# Nanobody substitutions against a Mycobacteriales phosphodiesterase

The target, a phosphodiesterase from Mycobacteriales: MSDKTTGQARPLIGYVTHEIAPQITPAPIGRAWMSEMRQGWPHRCLPMLIANQSGWEVRNRNAFTATWMGGDDRTNLMIAPDTRESGQFLPSSHFGYGILTWHLPMLFRTPPGYNLLVRGPANHPKDAISPLEGIVETDWSSSSFSMNWKFTREFMPVRFEVDEPICMIVPQRRAELEEFAPELRPIESDEELHRKHEFFLGSRGALGREQEAADGATGERVPWQGDYTRGRHSDGESGADDHQTRRRLRPFAAPQPEHRD

The starting nanobody, numbered sequentially like the target: QVQLQESGGGLVQAGGSLRLSCTTSGLTSGFSFLSWFRQAPGEEREFVGAINYKDGRTDYADSVKGRFTISRDNAKNTFYLQMNSLKTEDTAVYYCAAQKQDYGDYPYTKVYWGQGTQVTVSS

The two are predicted to dock like this:
Amino acid sequence: MSDKTTGQARPLIGYVTHEIAPQITPAPIGRAWMSEMRQGWPHRCLPMLIANQSGWEVRNRNAFTATWMGGDDRTNLMIAPDTRESGQFLPSSHFGYGILTWHLPMLFRTPPGYNLLVRGPANHPKDAISPLEGIVETDWSSSSFSMNWKFTREFMPVRFEVDEPICMIVPQRRAELEEFAPELRPIESDEELHRKHEFFLGSRGALGREQEAADGATGERVPWQGDYTRGRHSDGESGADDHQTRRRLRPFAAPQPEHRD
Amino acid sequence: QVQLQESGGGLVQAGGSLRLSCTTSGLTSGFSFLSWFRQAPGEEREFVGAINYKDGRTDYADSVKGRFTISRDNAKNTFYLQMNSLKTEDTAVYYCAAQKQDYGDYPYTKVYWGQGTQVTVSS
Repeated sequence: MSDKTTGQARPLIGYVTHEIAPQITPAPIGRAWMSEMRQGWPHRCLPMLIANQSGWEVRNRNAFTATWMGGDDRTNLMIAPDTRESGQFLPSSHFGYGILTWHLPMLFRTPPGYNLLVRGPANHPKDAISPLEGIVETDWSSSSFSMNWKFTREFMPVRFEVDEPICMIVPQRRAELEEFAPELRPIESDEELHRKHEFFLGSRGALGREQEAADGATGERVPWQGDYTRGRHSDGESGADDHQTRRRLRPFAAPQPEHRD
Repeated sequence: QVQLQESGGGLVQAGGSLRLSCTTSGLTSGFSFLSWFRQAPGEEREFVGAINYKDGRTDYADSVKGRFTISRDNAKNTFYLQMNSLKTEDTAVYYCAAQKQDYGDYPYTKVYWGQGTQVTVSS
């Protein structure tokens, strides 16, 4: 029986250091751009859907437009907020070099031995600017939390909306990557894997030929190859018992009042 | 103390010109942009244009490029918005603003705002 998971949740604690806390929630499964594409085809890509949900998103609180005027000076980044009430989360040109920085009034704590990956929102392409990534040892560090984005174009205004995700946080076990022993081998060294892969290639080729015939004859769409989504090999054999078709991350609980009368 | 005060607003006929002034005080090191914004009734505040405090380069919203010009007179601590070829859709309250980097514990952009001056463009 493979359903014996950890019996207890691992704490992920956000300490709010200011009166107004940023909104932070489990990342949603969908993206607007995925729904706008023809027939919603990106929603059929399970690996993307799992990636979409694999962390908690921090959201922008104040709408603004930012423009990088080029160069390395901190003063070359213009920020034009929509409102007179500048929120404390309005980003700045802290580093220069066309880097936009949110200084968030939060500290995070992870269990001993866990880091926090701070990255851009998964599958959120944005023109003229790209998020930067960092890994912080949040089980002990008392450093401030910030999120950085690097401009890639000069003089191109970039809009950030209210509630637009600006970063995604993901707890990671420290040194887990170093436990892997990577190796390259020819596919022929594993006969069973080679056979299953050849079966997959044959199935994919047949679907492609069906699509060509349908487009020319009726315009009907050939069905999507959904074996991976169903947790199966192309030959019908089962994959993993713990196959995931979605993630259900727990939301951050609101601060509880202390025990007072 | 940073202070900004707009002047020069008023009523003008379409096709006409108007120059707004923003008198500043308390602008120390760390300021990056002097800017003009506008807000029509029922609308969000809109960026109009800016001048980089350090090097004088300018940038403008597409809706006003070629018609509006920002300049400054450092001796008078004043910067200007020259508005030409005015249209009825230019009617708004115009605000000047100054952008500064804050170097405190949580460095963030601080925007200082003036009180606004009304511009009305009649047909």

Every structure and binding outcome here was computed, and none was measured.

## Round 1: Y108T

The nanobody's Y108, in CDR3, only grazed target Q88, L90 and S92. For predicted binding, Y108T was beneficial, and it was carried forward. Threonine hydrogen-bonded to the backbone of target L90, probably because its hydroxyl sat at a more useful distance than tyrosine's.

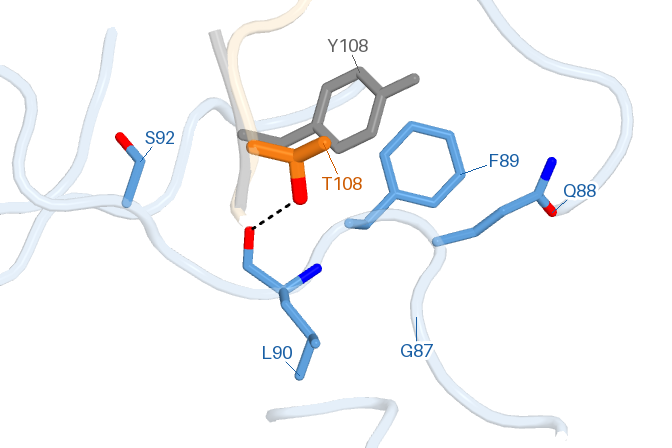
Y108T near target Q88, L90 and S92, with the old side chain gray, the new one orange and target residues blue. In every panel, a dashed line is a polar contact in that particular model; the text counts only contacts that most of the models share.

## Round 2: S32K and Y106R

In CDR1, S32 touched target T75; in CDR3, Y106 hydrogen-bonded to target T17 and lay against H18, L104 and P105. With both substitutions present, the modelled hold loosened sharply, and they were dropped. No reliable complex emerged. Losing the aromatic ring may have mattered, but the lysine could equally have been responsible.

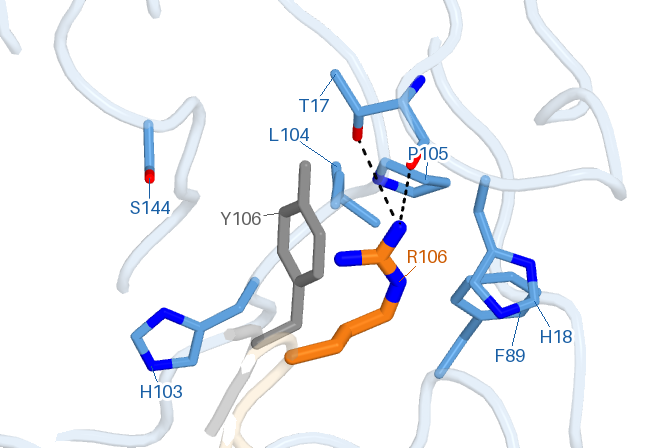
Y106R with target T17, H18, L104 and P105.

## Round 3: K54R and Q99M

K54 in CDR2 formed a salt bridge with target D73, while Q99 in CDR3 hydrogen-bonded to the target backbone at L77 and I79. Scoring the pair suggested poorer binding than the best design so far. Arginine rested against target T75, and methionine against I79 and A80. The salt bridge and backbone bonds were gone, and either loss could explain the decline.

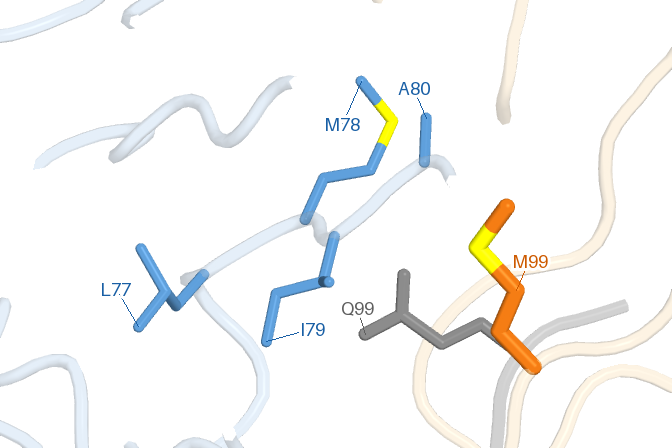
Q99M beside target L77, M78, I79 and A80.

## Round 4: T109K

T109 in CDR3 sat against target I79 and hydrogen-bonded to the backbone of P91. For predicted binding, T109K was severely detrimental. The nanobody could no longer be placed with confidence, perhaps because a long, charged chain did not fit this partly hydrophobic spot.

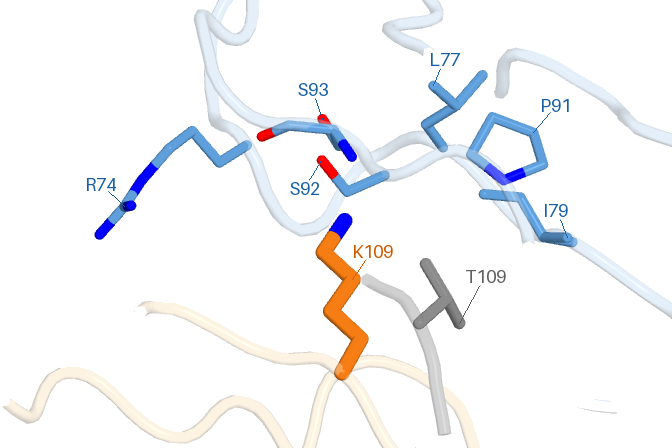
T109K laid onto the earlier design's pose, near target I79, P91 and S92.

## Round 5: Q99W and T108Y

These CDR3 residues both bonded to target backbone, Q99 at L77 and I79, and T108 at L90. With both replaced, the computed grip was far weaker. The binding mode became uncertain. Since the starting design had docked with Y108, the bulky tryptophan was the likelier culprit, though it was not tested alone.

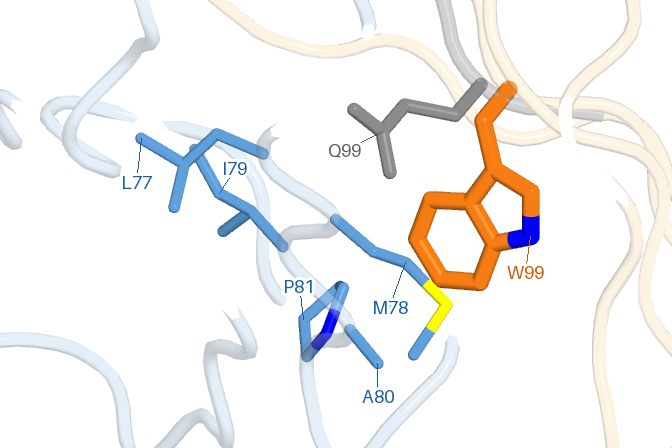
Q99W alongside the target strand from L77 to P81.

## Round 6: F33A

F33 in CDR1 spread across target M69, N76, L77 and M78. Scoring F33A suggested much poorer binding, so it was discarded. Alanine reached only M78, and the nanobody's R57 also lost its packing against target M69. A methyl group probably left this hydrophobic patch underfilled.

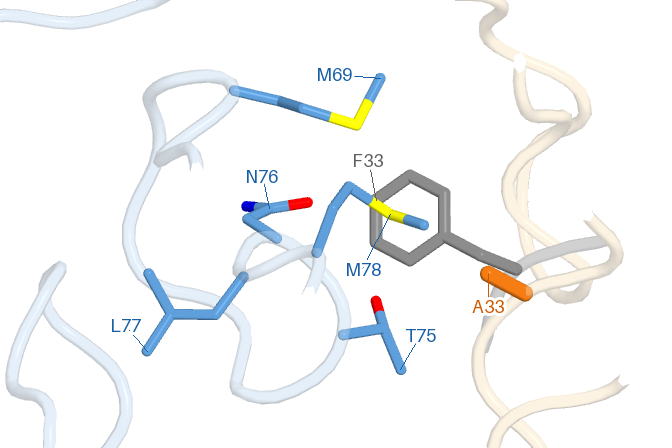
F33A with target M69, N76, L77 and M78.

## Round 7: S35V and P107R

S35 in CDR1 had no consistent partner, and P107 in CDR3 leaned on target H103. For predicted binding, the pair was detrimental. Valine reached target M78 and arginine touched H94 and H103, but the nanobody's Y106 lost target T17 and L104. Removing proline may have relaxed the loop that positioned that tyrosine.

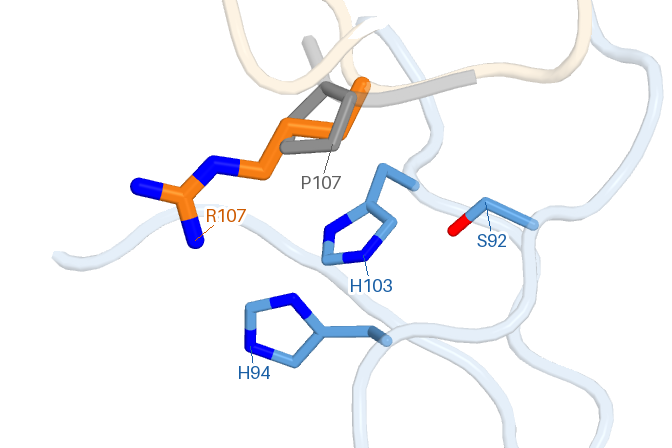
P107R near target S92, H94 and H103.

## Round 8: P107Q and V111D

Within CDR3, P107 contacted target H103 and V111 contacted target P81. With these substitutions, the modelled hold slackened greatly. No trustworthy arrangement was found. A more flexible loop or a carboxylate against the nonpolar P81 ring could each have been costly.

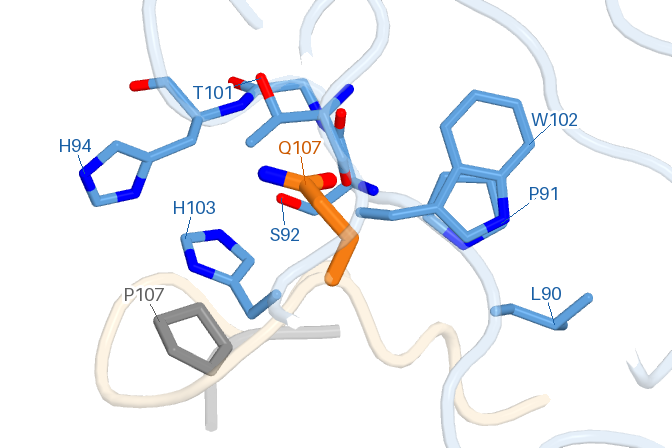
P107Q laid onto the earlier design's pose, near target S92, H94 and H103.

## Round 9: F33I

The CDR1 phenylalanine still covered target M69, N76, L77 and M78. Scoring F33I suggested better binding, and this became the best design so far. Isoleucine touched only M78. The nanobody's N52 gained a hydrogen bond to target T75, and its E44 no longer sat near the like-charged D82, although K54 lost its bridge to D73.

Alanine had also touched only M78 and gained that N52 bond, so the contacts did not fully explain the difference. Isoleucine may have supplied enough hydrophobic bulk in a better shape than the ring.

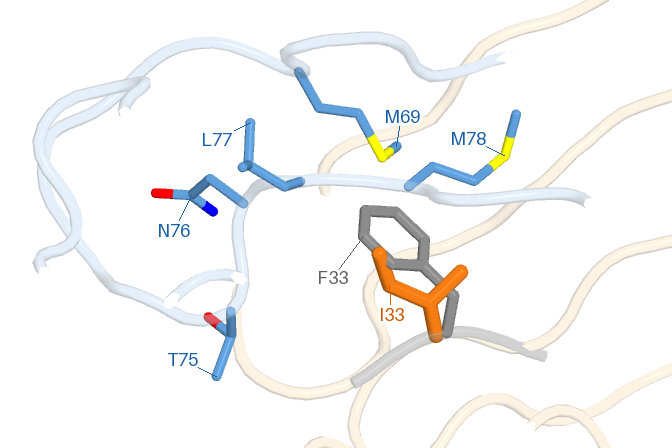
F33I with target M69, N76, L77 and M78.

## Round 10: D59R and Q99Y

D59 in CDR2 touched target F155, and Q99 in CDR3 retained its backbone bonds to target L77 and I79. For predicted binding, this combination was strongly detrimental. Arginine engaged target F155 and P157, and tyrosine covered M78, I79 and A80. The added packing apparently could not make up for losing the bonds from Q99, along with those from the nanobody's N52 to target T75.

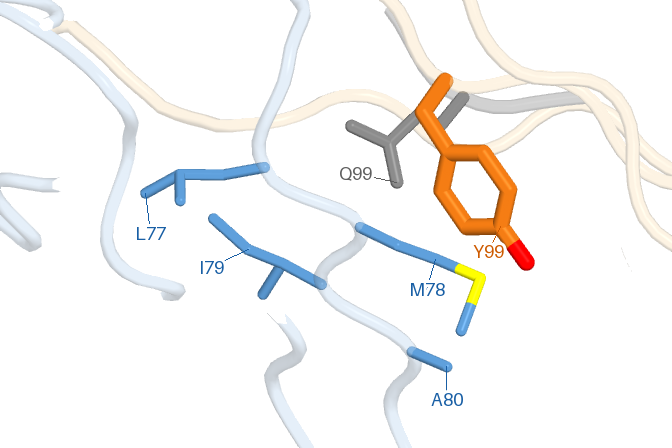
Q99Y beside target L77, M78, I79 and A80.

## Round 11: A50L

A50 in CDR2 lay just within reach of target M69 and M78. With A50L present, the predicted hold loosened, and alanine stayed. Leucine met M69 and the nanobody's K54 regained its bridge to target D73, while its Y103 lost target R74. These contacts offered no clear explanation, though crowding was possible.

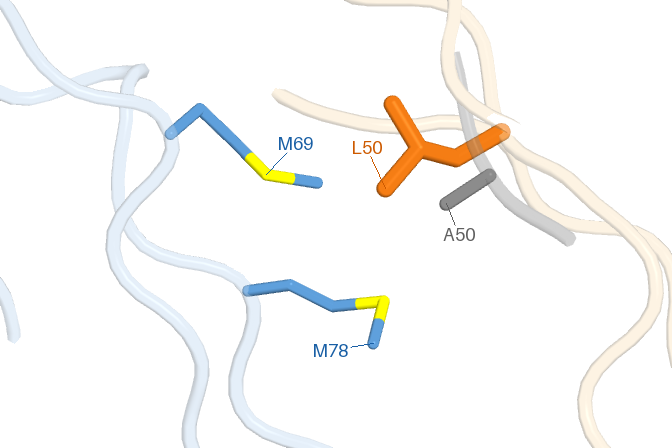
A50L near target M69 and M78.

## Round 12: Q101N and Y103E

In CDR3, Q101 lay against target S92 and S93, and Y103 against target R74; both hydrogen-bonded to the S93 backbone. Scoring the pair suggested improved binding, and both were carried forward. Asparagine bonded to the backbone of target R74, while glutamate formed a salt bridge with R74 and a hydrogen bond to H94. Charge complementarity was a plausible reason, but neither substitution was tested alone.

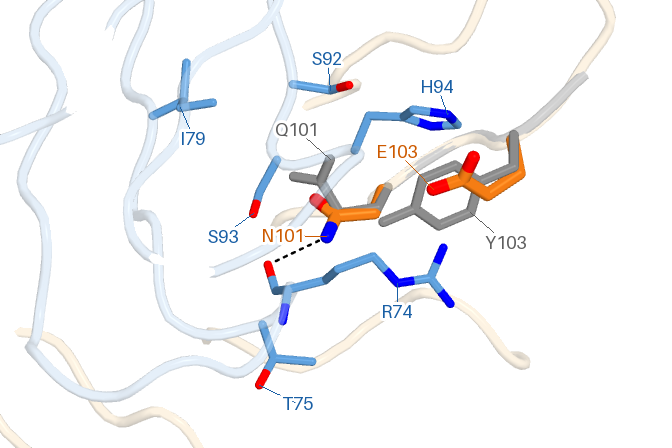
Q101N and Y103E with target R74, S92, S93 and H94.

## Round 13: R57T and Q99D

R57 in CDR2 lay along target M69 and bonded to its backbone; Q99 in CDR3 bonded to target L77 and I79 and touched M78. For predicted binding, the pair was highly detrimental. The complex had no dependable geometry. Both side chains were shorter, and aspartate lacked the amide that let glutamine donate as well as accept hydrogen bonds.

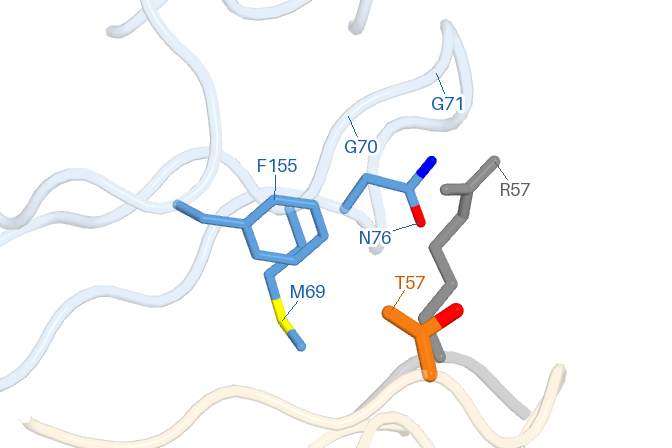
R57T near target M69, G70, G71 and N76.

## Round 14: N52K

N52 in CDR2 hydrogen-bonded to the backbone and side chain of target T75. With N52K, the computed hold became much looser. Lysine bonded to target T75 and N76 and touched M69, but the nanobody's R57, N101 and Y106 each lost contacts. Its length or charge may have unsettled the surrounding interface.

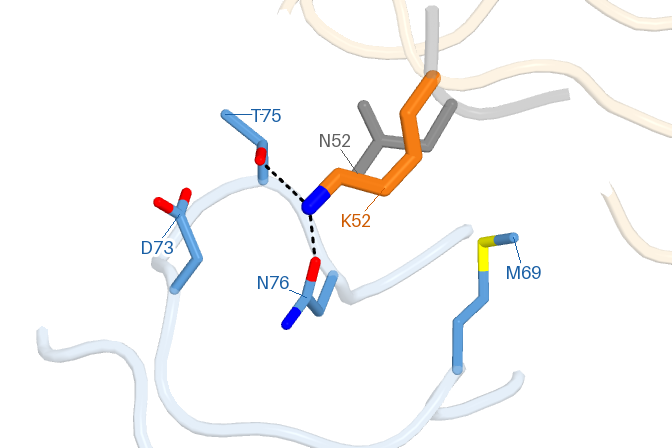
N52K with target M69, D73, T75 and N76.

## Round 15: N52V

The same CDR2 asparagine, bonded to target T75, was now replaced with valine. Scoring N52V suggested essentially unchanged binding, and asparagine was retained. Valine nestled against target M69, T75 and N76. Packing apparently compensated for the hydrogen bonds, implying that a compact, uncharged side chain mattered more here than polarity.

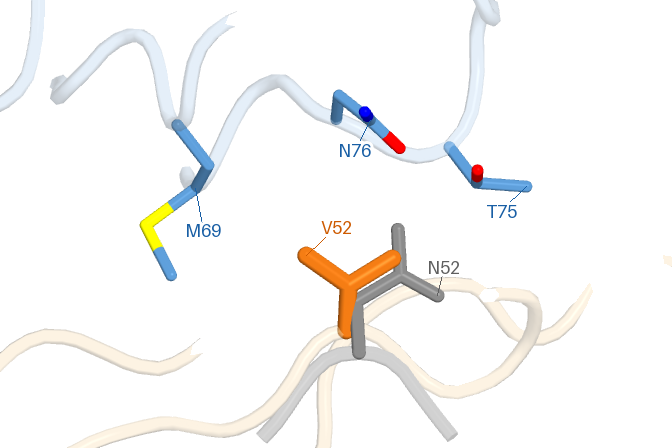
N52V with target M69, T75 and N76.

## Round 16: I33F and E103Y

I33 in CDR1 touched target M78, and E103 in CDR3 engaged target R74 and H94. For predicted binding, restoring both original residues was detrimental. Phenylalanine recovered its broad footprint, but tyrosine only brushed target R74 and S93, and the nanobody's N101 lost its bond to R74. This agreed with rounds 9 and 12 without isolating the glutamate's contribution.

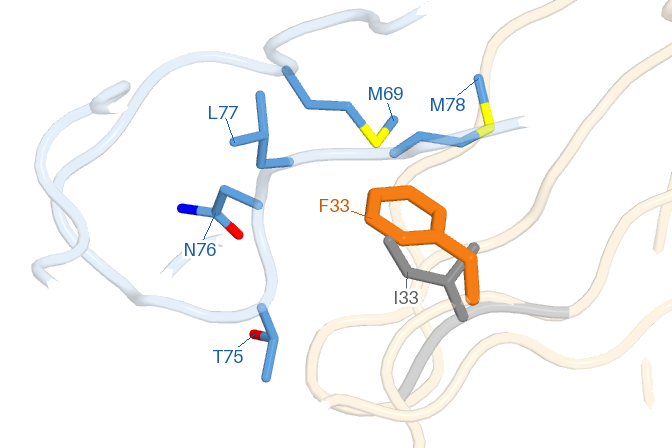
I33F with target M69, N76, L77 and M78.

## Round 17: Y106E

Y106 in CDR3 hydrogen-bonded to target T17 and lay among H18, F89, L104 and P105. With Y106E present, the modelled hold weakened, and tyrosine was kept. Glutamate found no lasting partner, and the nanobody's N101 and E103 lost their bonds to target R74. The ring probably both filled a largely nonpolar site and steadied the loop.

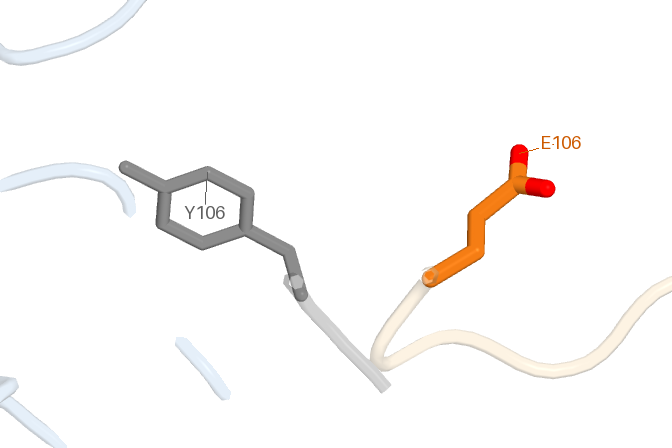
Y106E with the old binder laid onto the new pose, where no target residue was close enough to draw.

## The resulting design and what the target favored

The overall best came from round 12 and carried F33I, Q101N, Y103E and Y108T. It had a confidently modelled interface and was predicted to bind far better than the starting nanobody.

Its sequence: QVQLQESGGGLVQAGGSLRLSCTTSGLTSGFSILSWFRQAPGEEREFVGAINYKDGRTDYADSVKGRFTISRDNAKNTFYLQMNSLKTEDTAVYYCAAQKNDEGDYPTTKVYWGQGTQVTVSS

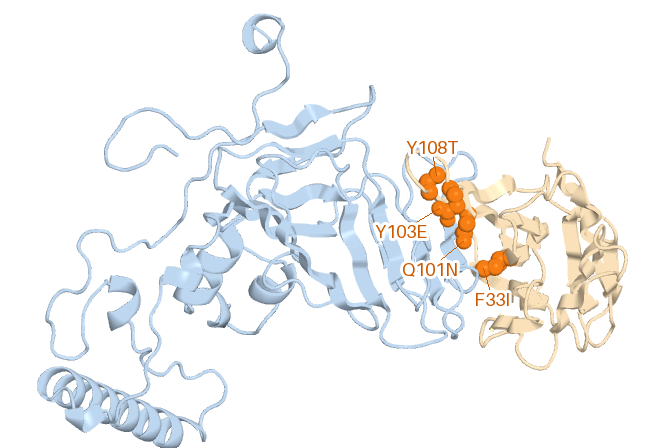
The whole final complex, with the target pale blue, the nanobody pale orange and side chains differing from the start as orange spheres.

The predictions favored a binder that matched the target's L77–P81 strand with both hydrogen bonds and hydrophobic packing. Binder Q99 supplied the backbone bonds, and every variant replacing it fared worse, although each carried a second substitution. Around target M78, the models preferred a medium-sized hydrophobe at binder position 33 and a small residue at 50. Binder F37, F47 and V111 also covered this strand.

For the neighboring target loops, the predictions favored short hydroxyl side chains at binder 108 and 109, bonding to target L90 and P91, and tyrosine at 106 against target T17, H18, F89, L104 and P105. Asparagine at 101 and glutamate at 103 together suited target R74, while 52 accepted asparagine or valine beside target T75. Keeping binder P107 and R57 looked prudent, on evidence from paired substitutions only.

The predictions argued against lysine at binder 52 or 109, glutamate at 106, alanine at 33 and leucine at 50, and against giving up backbone hydrogen bonds at 99 for extra bulk.